User: How can a nanobody grip a site where exposed tryptophans and leucines lie among basic side chains and open loop backbone? The target is Gypsy retrotransposon integrase-like protein 1 from Crotalus adamanteus.

Target: MPPYGQNEAKAVSRSVATNLENELKTALLDDPWLQDNPGLLTKQDGLAWHGSKLYVPQTLRSQIFHRCHDAKQAGHFGFLKTLHLARRQSWWPRMRTDIEMYMK

Starting nanobody: EVQLVESGGGVVQPGGSLRLSCVASRIDISDELIAWYRQTPGNQRDWLATIDSDGGTNYADSVKGRFTVSRDNAKNTVYLQMNSLRPEDTALYYCRDYDYDYWGQGTLVTVSS

Predicted structure:
């Protein structure tokens, strides 16, 4: 049974569906921040990771914004839970600030 | 309000060791991607090492095997252990937080006999 750590191998398939995974891999090829910072994150199978959190390229961040917005419409608890889950599963530089500014 | 303060720099002989500290305030460092950089006069800041929220690390080839980054969440501090120091490691060393895009003020390391 192979050992693995969260920062060395991302075997958590529930955090990335196959269709989304292909979209992420494609977007990462042209992502300016990742091109400017090639050594900062752990790379695995064409994806980039901050620990167990998946780096989300700029072009796909709007999906997170829309999820947070929809949760805010549903109430304060829904919003806080959705924001917490998004930040646990995904990451990009200034993510907290970006979400807070979008949700103003 | 976010503040990163580096310390632990000093003068050391070639082959020596130093441990740098980066103490954070107004953020919980356990959730942050933190990096160490260094800068010599007239040059851009060079990335050295990164520690992520799960404790995973990445290193530049120039320091891999000699430097170790670590984090103590209870002290809200990231460390850079520098071993087998060389004259070319002489630089101003900075820590950086990527979520707030904030830099510390730097701590000077001089490797000289």
């Amino acid at each position: 049974m192979p050992p693995y750590g969260q920062n060395e191998a991302k075997a958590v398939s529930r955090s990335v569906a196959t269709n989304l995974e292909n979209e992420l891999k494609t977007a990462l090829l042209d992502d300016p921040w990742l091109q400017d910072n090639p050594g900062l994150l752990t790379k695995q199978d064409g994806l980039a990771w901050h620990g167990s959190k998946l780096y989300v390229p700029q072009t796909l961040r709007s999906q997170i914004f829309h999820r947070c917005h929809d949760a805010k419409q549903a109430g304060h608890f829904g919003f806080l839970k959705t924001l917490h889950l998004a930040r646990r599963q995904s990451w990009w530089p200034r993510m907290r600030t970006d979400i807070e500014m979008y949700m103003k | 309000e976010v503040q990163l303060v580096e310390s632990g720099g000093g003068v050391v002989q070639p082959g020596g060791s130093l441990r740098l500290s980066c103490v954070a305030s107004r953020i919980d460092i356990s959730d942050e991607l933190i990096a160490w950089y260094r800068q010599t006069p007239g040059n851009q800041r060079d990335w050295l090492a990164t520690i992520d929220s799960d404790g995973g690390t990445n290193y530049a080839d120039s320091v891999k095997g000699r430097f170790t980054v670590s984090r103590d969440n209870a002290k809200n501090t990231v460390y850079l252990q520098m071993n087998s120091l060389r004259p070319e490691d002489t630089a101003l060393y900075y820590c950086r937080d990527y979520d707030y895009d904030y830099w510390g003020q730097g701590t000077l390391v001089t490797v000289s006999s």

Reply: It must cover the greasy groups while giving polar ones partners to replace water. All structures here are predicted, and every verdict on binding is computed from them rather than measured. Numbering is sequential along each chain, not by an antibody scheme.

User: The first mutant changes the binder's Tyr98 to Arg in CDR3. The tyrosine rests against the target's Trp33, Leu40 and Trp91.

Reply: It is strongly disfavored by the calculation, and no reliable pose emerges. A charged group probably suits this hydrophobic patch poorly.

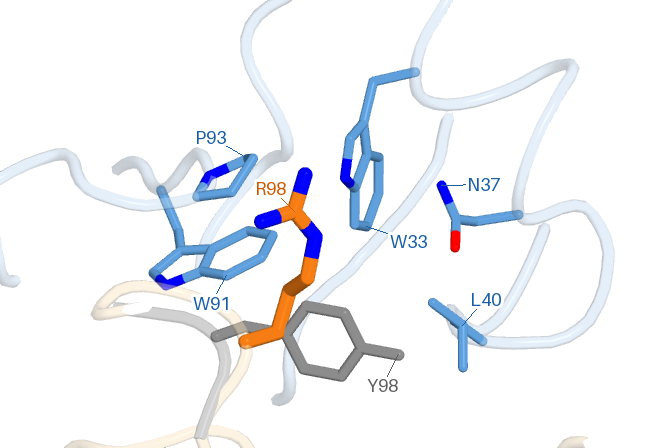
Tyr98 to Arg, overlaid on the earlier pose near Trp33, Leu40 and Trp91, with the old side chain gray, the new orange and target residues blue. These views use one predicted model apiece and draw its polar contacts as dashes; some don't hold up in repeat predictions, and the text doesn't count them.

User: What about Asp54 to Thr in CDR2? The aspartate touches the target's Gly51 and hydrogen-bonds to its Ser52 backbone.

Reply: This is predicted to bind worse. Threonine keeps the Gly51 contact but loses the bond, perhaps lacking the carboxylate's reach.

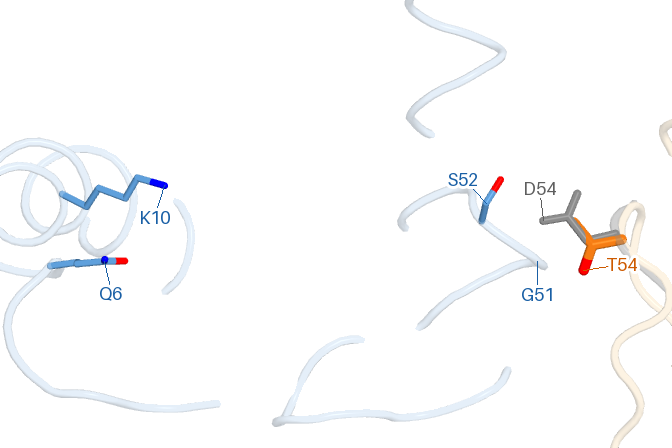
Asp54 to Thr beside the target's Gly51 and Ser52.

User: And Asp31 to Gly in CDR1 with Asp52 to Leu in CDR2? Asp31 grazes the target's His50, Lys53 and Arg87; Asp52 touches its His50 and bonds to its Gly51 backbone.

Reply: The pair is predicted to be neutral and is not kept. Gly31's backbone bonds to the target's His50, while Leu52 trades the Gly51 bond for contact with its Leu41. Gains and losses may cancel.

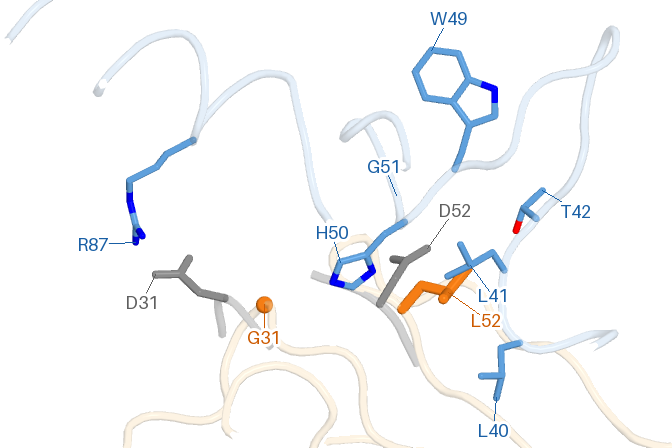
Asp31 to Gly and Asp52 to Leu, with the target's Leu41, His50 and Gly51.

User: Take Ser53 to Leu in CDR2 with Tyr100 to Glu in CDR3. The old residues hydrogen-bond to the target's His50 and Arg96, respectively.

Reply: The calculation favors this mutant, which becomes the running best. Leu53 lies against the target's His50 and Lys53 and bonds to His50 through its backbone, while Glu100 forms a salt bridge with its Arg96. Burial or charge pairing could be responsible.

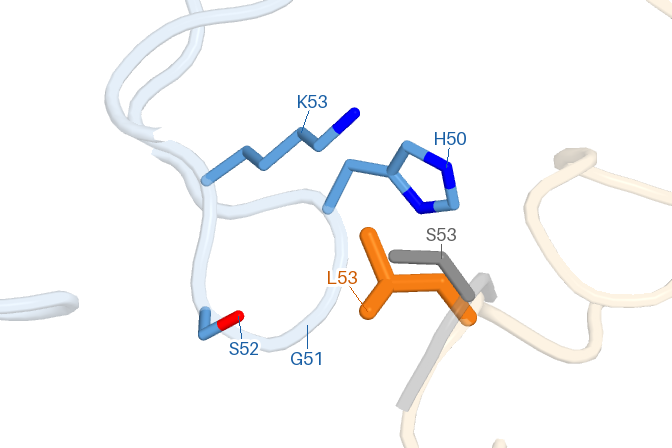
Ser53 to Leu near the target's His50 and Lys53.

User: On that background, how does Asp52 to Leu fare alone, replacing the residue bonded to the target's Gly51 backbone?

Reply: It is predicted to be deleterious. Leucine touches the target's Leu41 and His50 but cannot make that bond, and the binder's Asp54 and Asn58 each lose one too. The aspartate may help position CDR2.

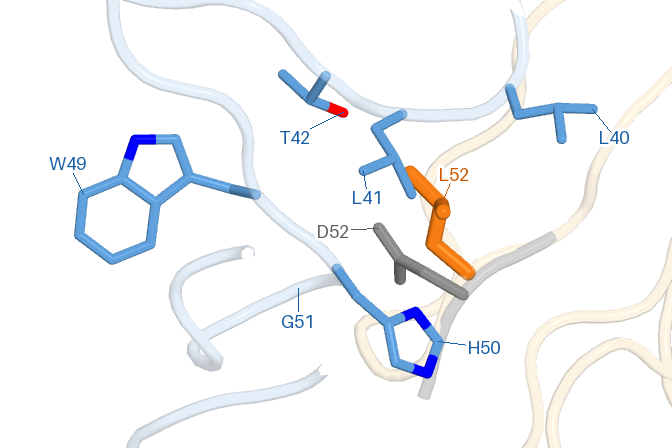
Asp52 to Leu among the target's Leu41, His50 and Gly51.

User: And Asp31 to Gly alone? Its backbone now bonds to the target's His50.

Reply: The predicted effect is neutral, so the running best stands. Glycine keeps the bond, which needs no side chain.

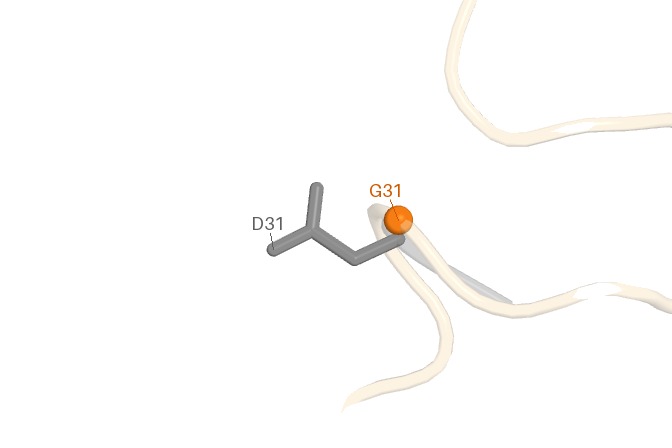
Asp31 to Gly, with no target residue close enough to draw.

User: What of Asp52 to Glu, where the aspartate meets the target's His50 and Gly51?

Reply: It is predicted to bind far worse, with no dependable pose. The charge is unchanged, so the extra length is the likely problem.

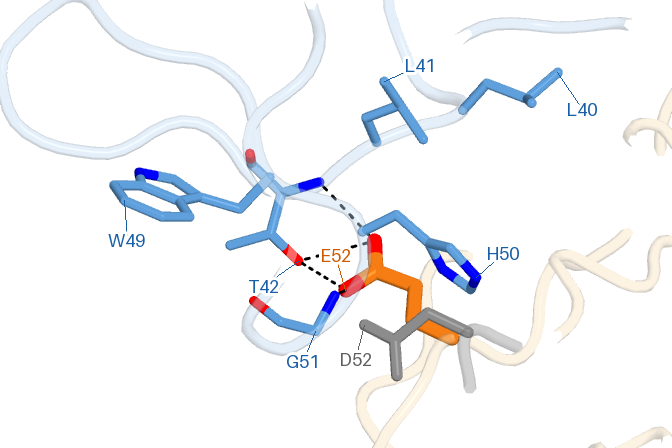
Asp52 to Glu near the target's His50 and Gly51.

User: Next is Thr50 to Ser in CDR2, where threonine leans on the target's Leu40.

Reply: The calculation shows no real preference, and threonine stays. Serine bonds to the Leu40 backbone, perhaps offsetting the lost packing.

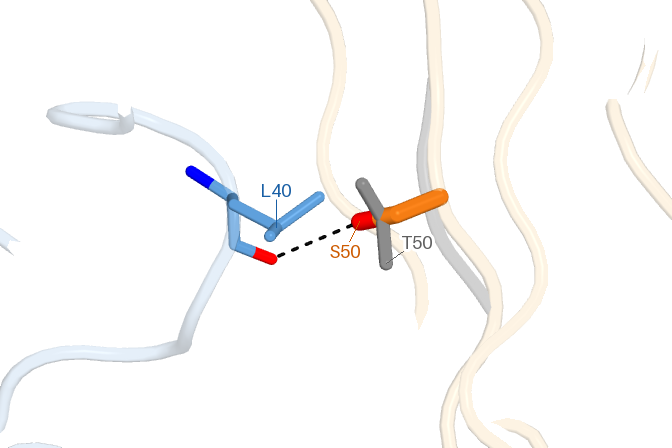
Thr50 to Ser beside the target's Leu40.

User: Consider Thr50 to Asn, Tyr98 to Gly and Asp99 to Ser together. Thr50 touches the target's Leu40, Tyr98 covers its tryptophan patch, and Asp99 bonds to its Trp91.

Reply: The calculation disfavors the combination. Asn50 bonds to the target's Leu40 backbone and Ser99 keeps the Trp91 bond, but Gly98 only skims the patch. Losing the ring is a plausible cause, though it isn't isolated.

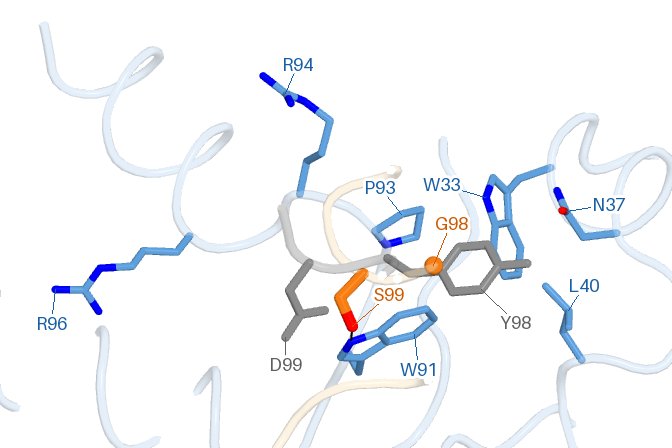
Tyr98 to Gly and Asp99 to Ser, with the target's Trp33, Leu40 and Trp91.

User: How about Asp52 to Asn, again at the bond to the target's Gly51 backbone?

Reply: This is predicted to be strongly deleterious. Asparagine still touches the target's His50 and Gly51, but the bond disappears. Similar size evidently isn't enough; a backbone NH may be better served by a carboxylate.

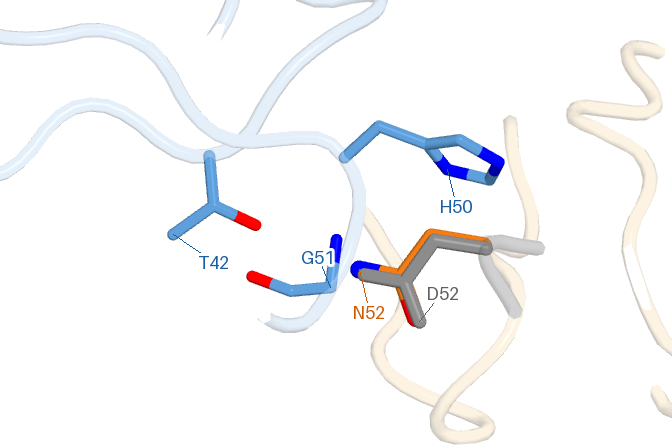
Asp52 to Asn near the target's Thr42, His50 and Gly51.

User: And Glu32 to Asn in CDR1? The glutamate only brushes the target's His50.

Reply: It is predicted to bind better and becomes the running best. Asparagine is just as peripheral, and although the binder's Asp99 gains packing against the target's Trp91, the contacts don't really explain the improvement.

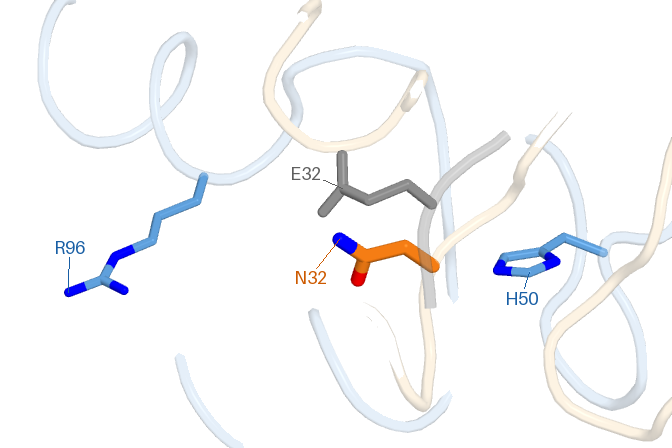
Glu32 to Asn, with the target's His50 and Arg96.

User: What happens with Asp99 to Trp? The aspartate touches and hydrogen-bonds to the target's Trp91.

Reply: The calculation strongly disfavors it. Tryptophan spreads across the target's Trp91, Met95 and Arg96, but the Trp91 bond goes, as do the backbone bonds from the binder's Asp31 and Leu53 to the target's His50. Its bulk may shift the nanobody.

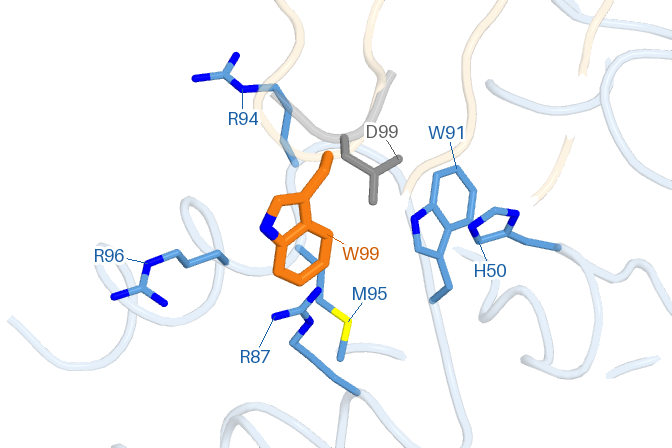
Asp99 to Trp against the target's Trp91, Met95 and Arg96.

User: And Asp52 to Phe, at the contact with the target's His50 and Gly51?

Reply: Predicted binding is far worse, and the pose is uncertain. The ring cannot replace the hydrogen bond and is probably too large.

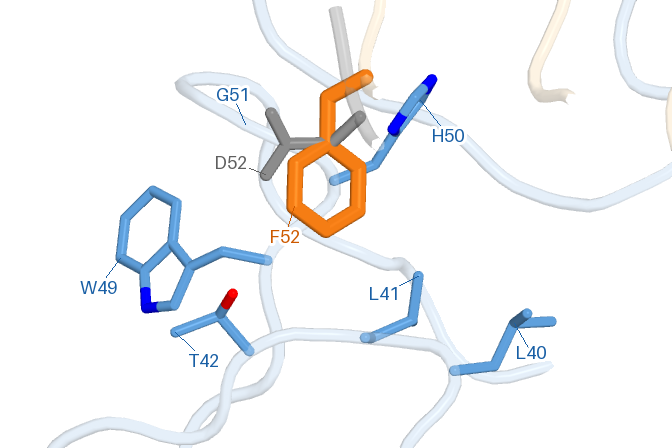
Asp52 to Phe near the target's Leu41, His50 and Gly51.

User: Take Asn32 to Glu, Leu53 to Ser and Asp54 to Gly. Asn32 grazes the target's His50, Leu53 covers its His50, Gly51 and Lys53, and Asp54 bonds to its Ser52.

Reply: Together they are predicted to be strongly deleterious. Glu32 stays peripheral, Ser53 bonds to the target's His50 without the packing, and Gly54 loses the Ser52 bonds. Each edit could contribute.

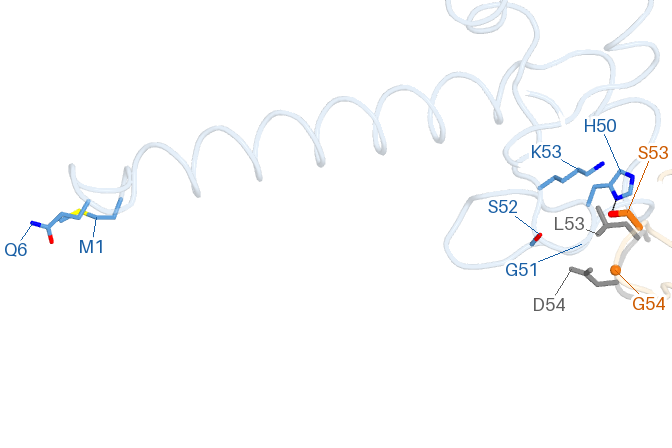
Leu53 to Ser and Asp54 to Gly along the target's His50, Gly51, Ser52 and Lys53.

User: What about Glu100 to Asp? In the current model, the glutamate only skims the target's Arg94 and Thr97.

Reply: This is predicted to be neutral and is not kept. Aspartate finds no lasting contact. The earlier salt bridge was already absent, so there may be little to lose.

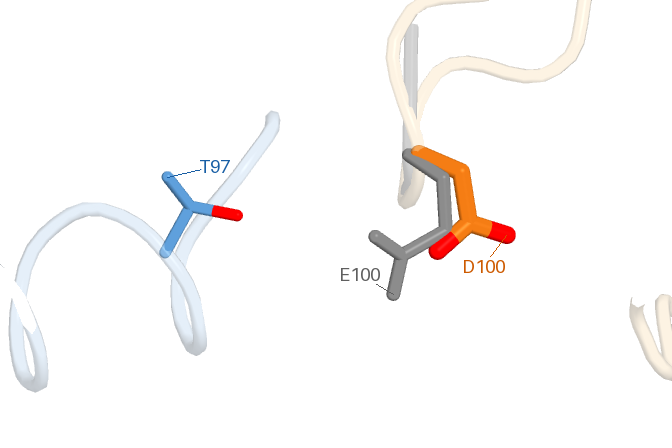
Glu100 to Asp near the target's Thr97.

User: And Leu53 to Ser with Glu100 to Gln? Leu53 covers the target's His50 and Lys53, while Glu100 is marginal.

Reply: The pair is predicted to bind much worse. Ser53 keeps only its backbone bond to the target's His50, and Gln100 has no stable partner. Lost packing seems likely to matter, but lost charge could too.

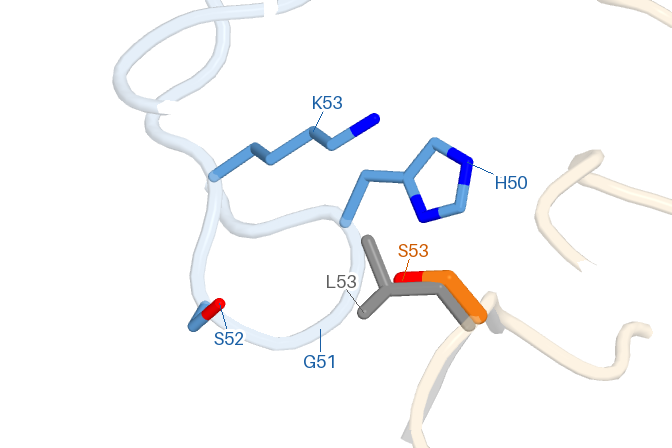
Leu53 to Ser beside the target's His50 and Lys53.

User: How do Asp31 to Gly, Thr50 to Val and Tyr98 to Trp fare? Asp31's backbone bonds to the target's His50, Thr50 touches its Leu40, and Tyr98 covers its tryptophan patch and bonds to its Asn37.

Reply: This mutant is predicted to be beneficial and becomes the running best. Gly31 and Val50 preserve those contacts, while Trp98 gives up the Asn37 bond and lies across the target's Trp33, Asn37, Leu40, Trp91 and Pro93. Broader nonpolar burial may explain the gain, though no single edit can be credited.

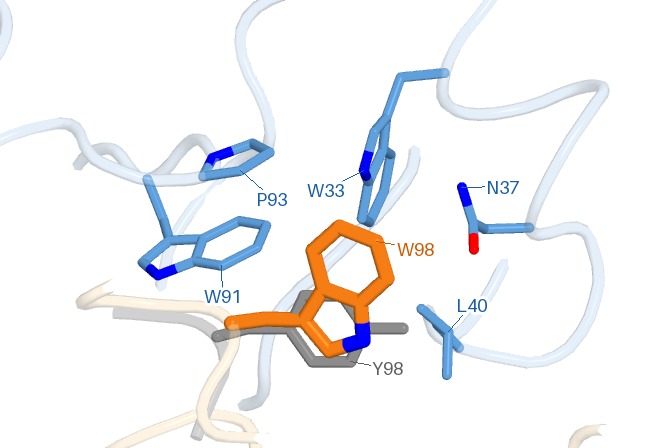
Tyr98 to Trp among the target's Trp33, Asn37, Leu40, Trp91 and Pro93.

User: Which design is best overall?

Reply: That one, with a confidently modelled interface and far better predicted binding than the start. It carries Asp31 to Gly, Glu32 to Asn, Thr50 to Val, Ser53 to Leu, Tyr98 to Trp and Tyr100 to Glu.

Final nanobody: EVQLVESGGGVVQPGGSLRLSCVASRIDISGNLIAWYRQTPGNQRDWLAVIDLDGGTNYADSVKGRFTVSRDNAKNTVYLQMNSLRPEDTALYYCRDWDEDYWGQGTLVTVSS

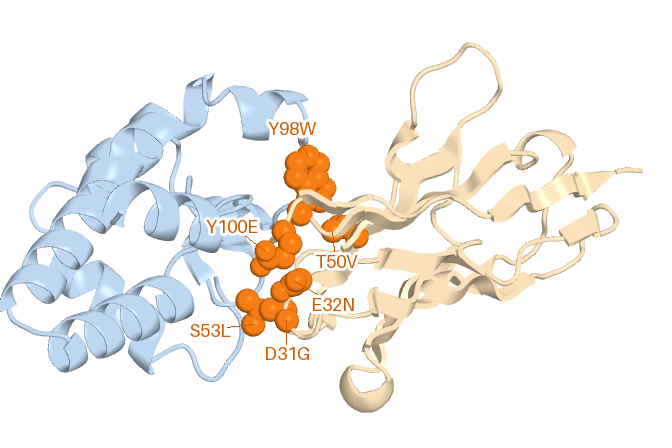
The final complex, target pale blue and binder pale orange, with side chains that differ from the start as orange spheres.

User: So what does this target want from a binder?

Reply: The predictions favor a large aromatic at binder position 98, over the target's Trp33, Leu40 and Trp91. The binder's Leu33, Trp47 and Val50 extend that nonpolar cover around the target's Leu40 and Leu41.

Along the target's His50 to Lys53 stretch, they favor the binder's Asp52 and Asp54 for hydrogen bonds, with Leu53 between them for packing. Elsewhere in the binder, Asp99 supplies a small polar partner for the target's Trp91, and Glu100 and Asp101 pair with its Arg96 and Arg94, though the Glu100 bridge comes and goes. Asn is preferred to Glu at 32, and position 31 contributes through its backbone.

The predictions argue against replacing the binder's Asp52, even conservatively, and against arginine at 98, bulk at 99, or combinations that strip side chains from 53, 54 or 98.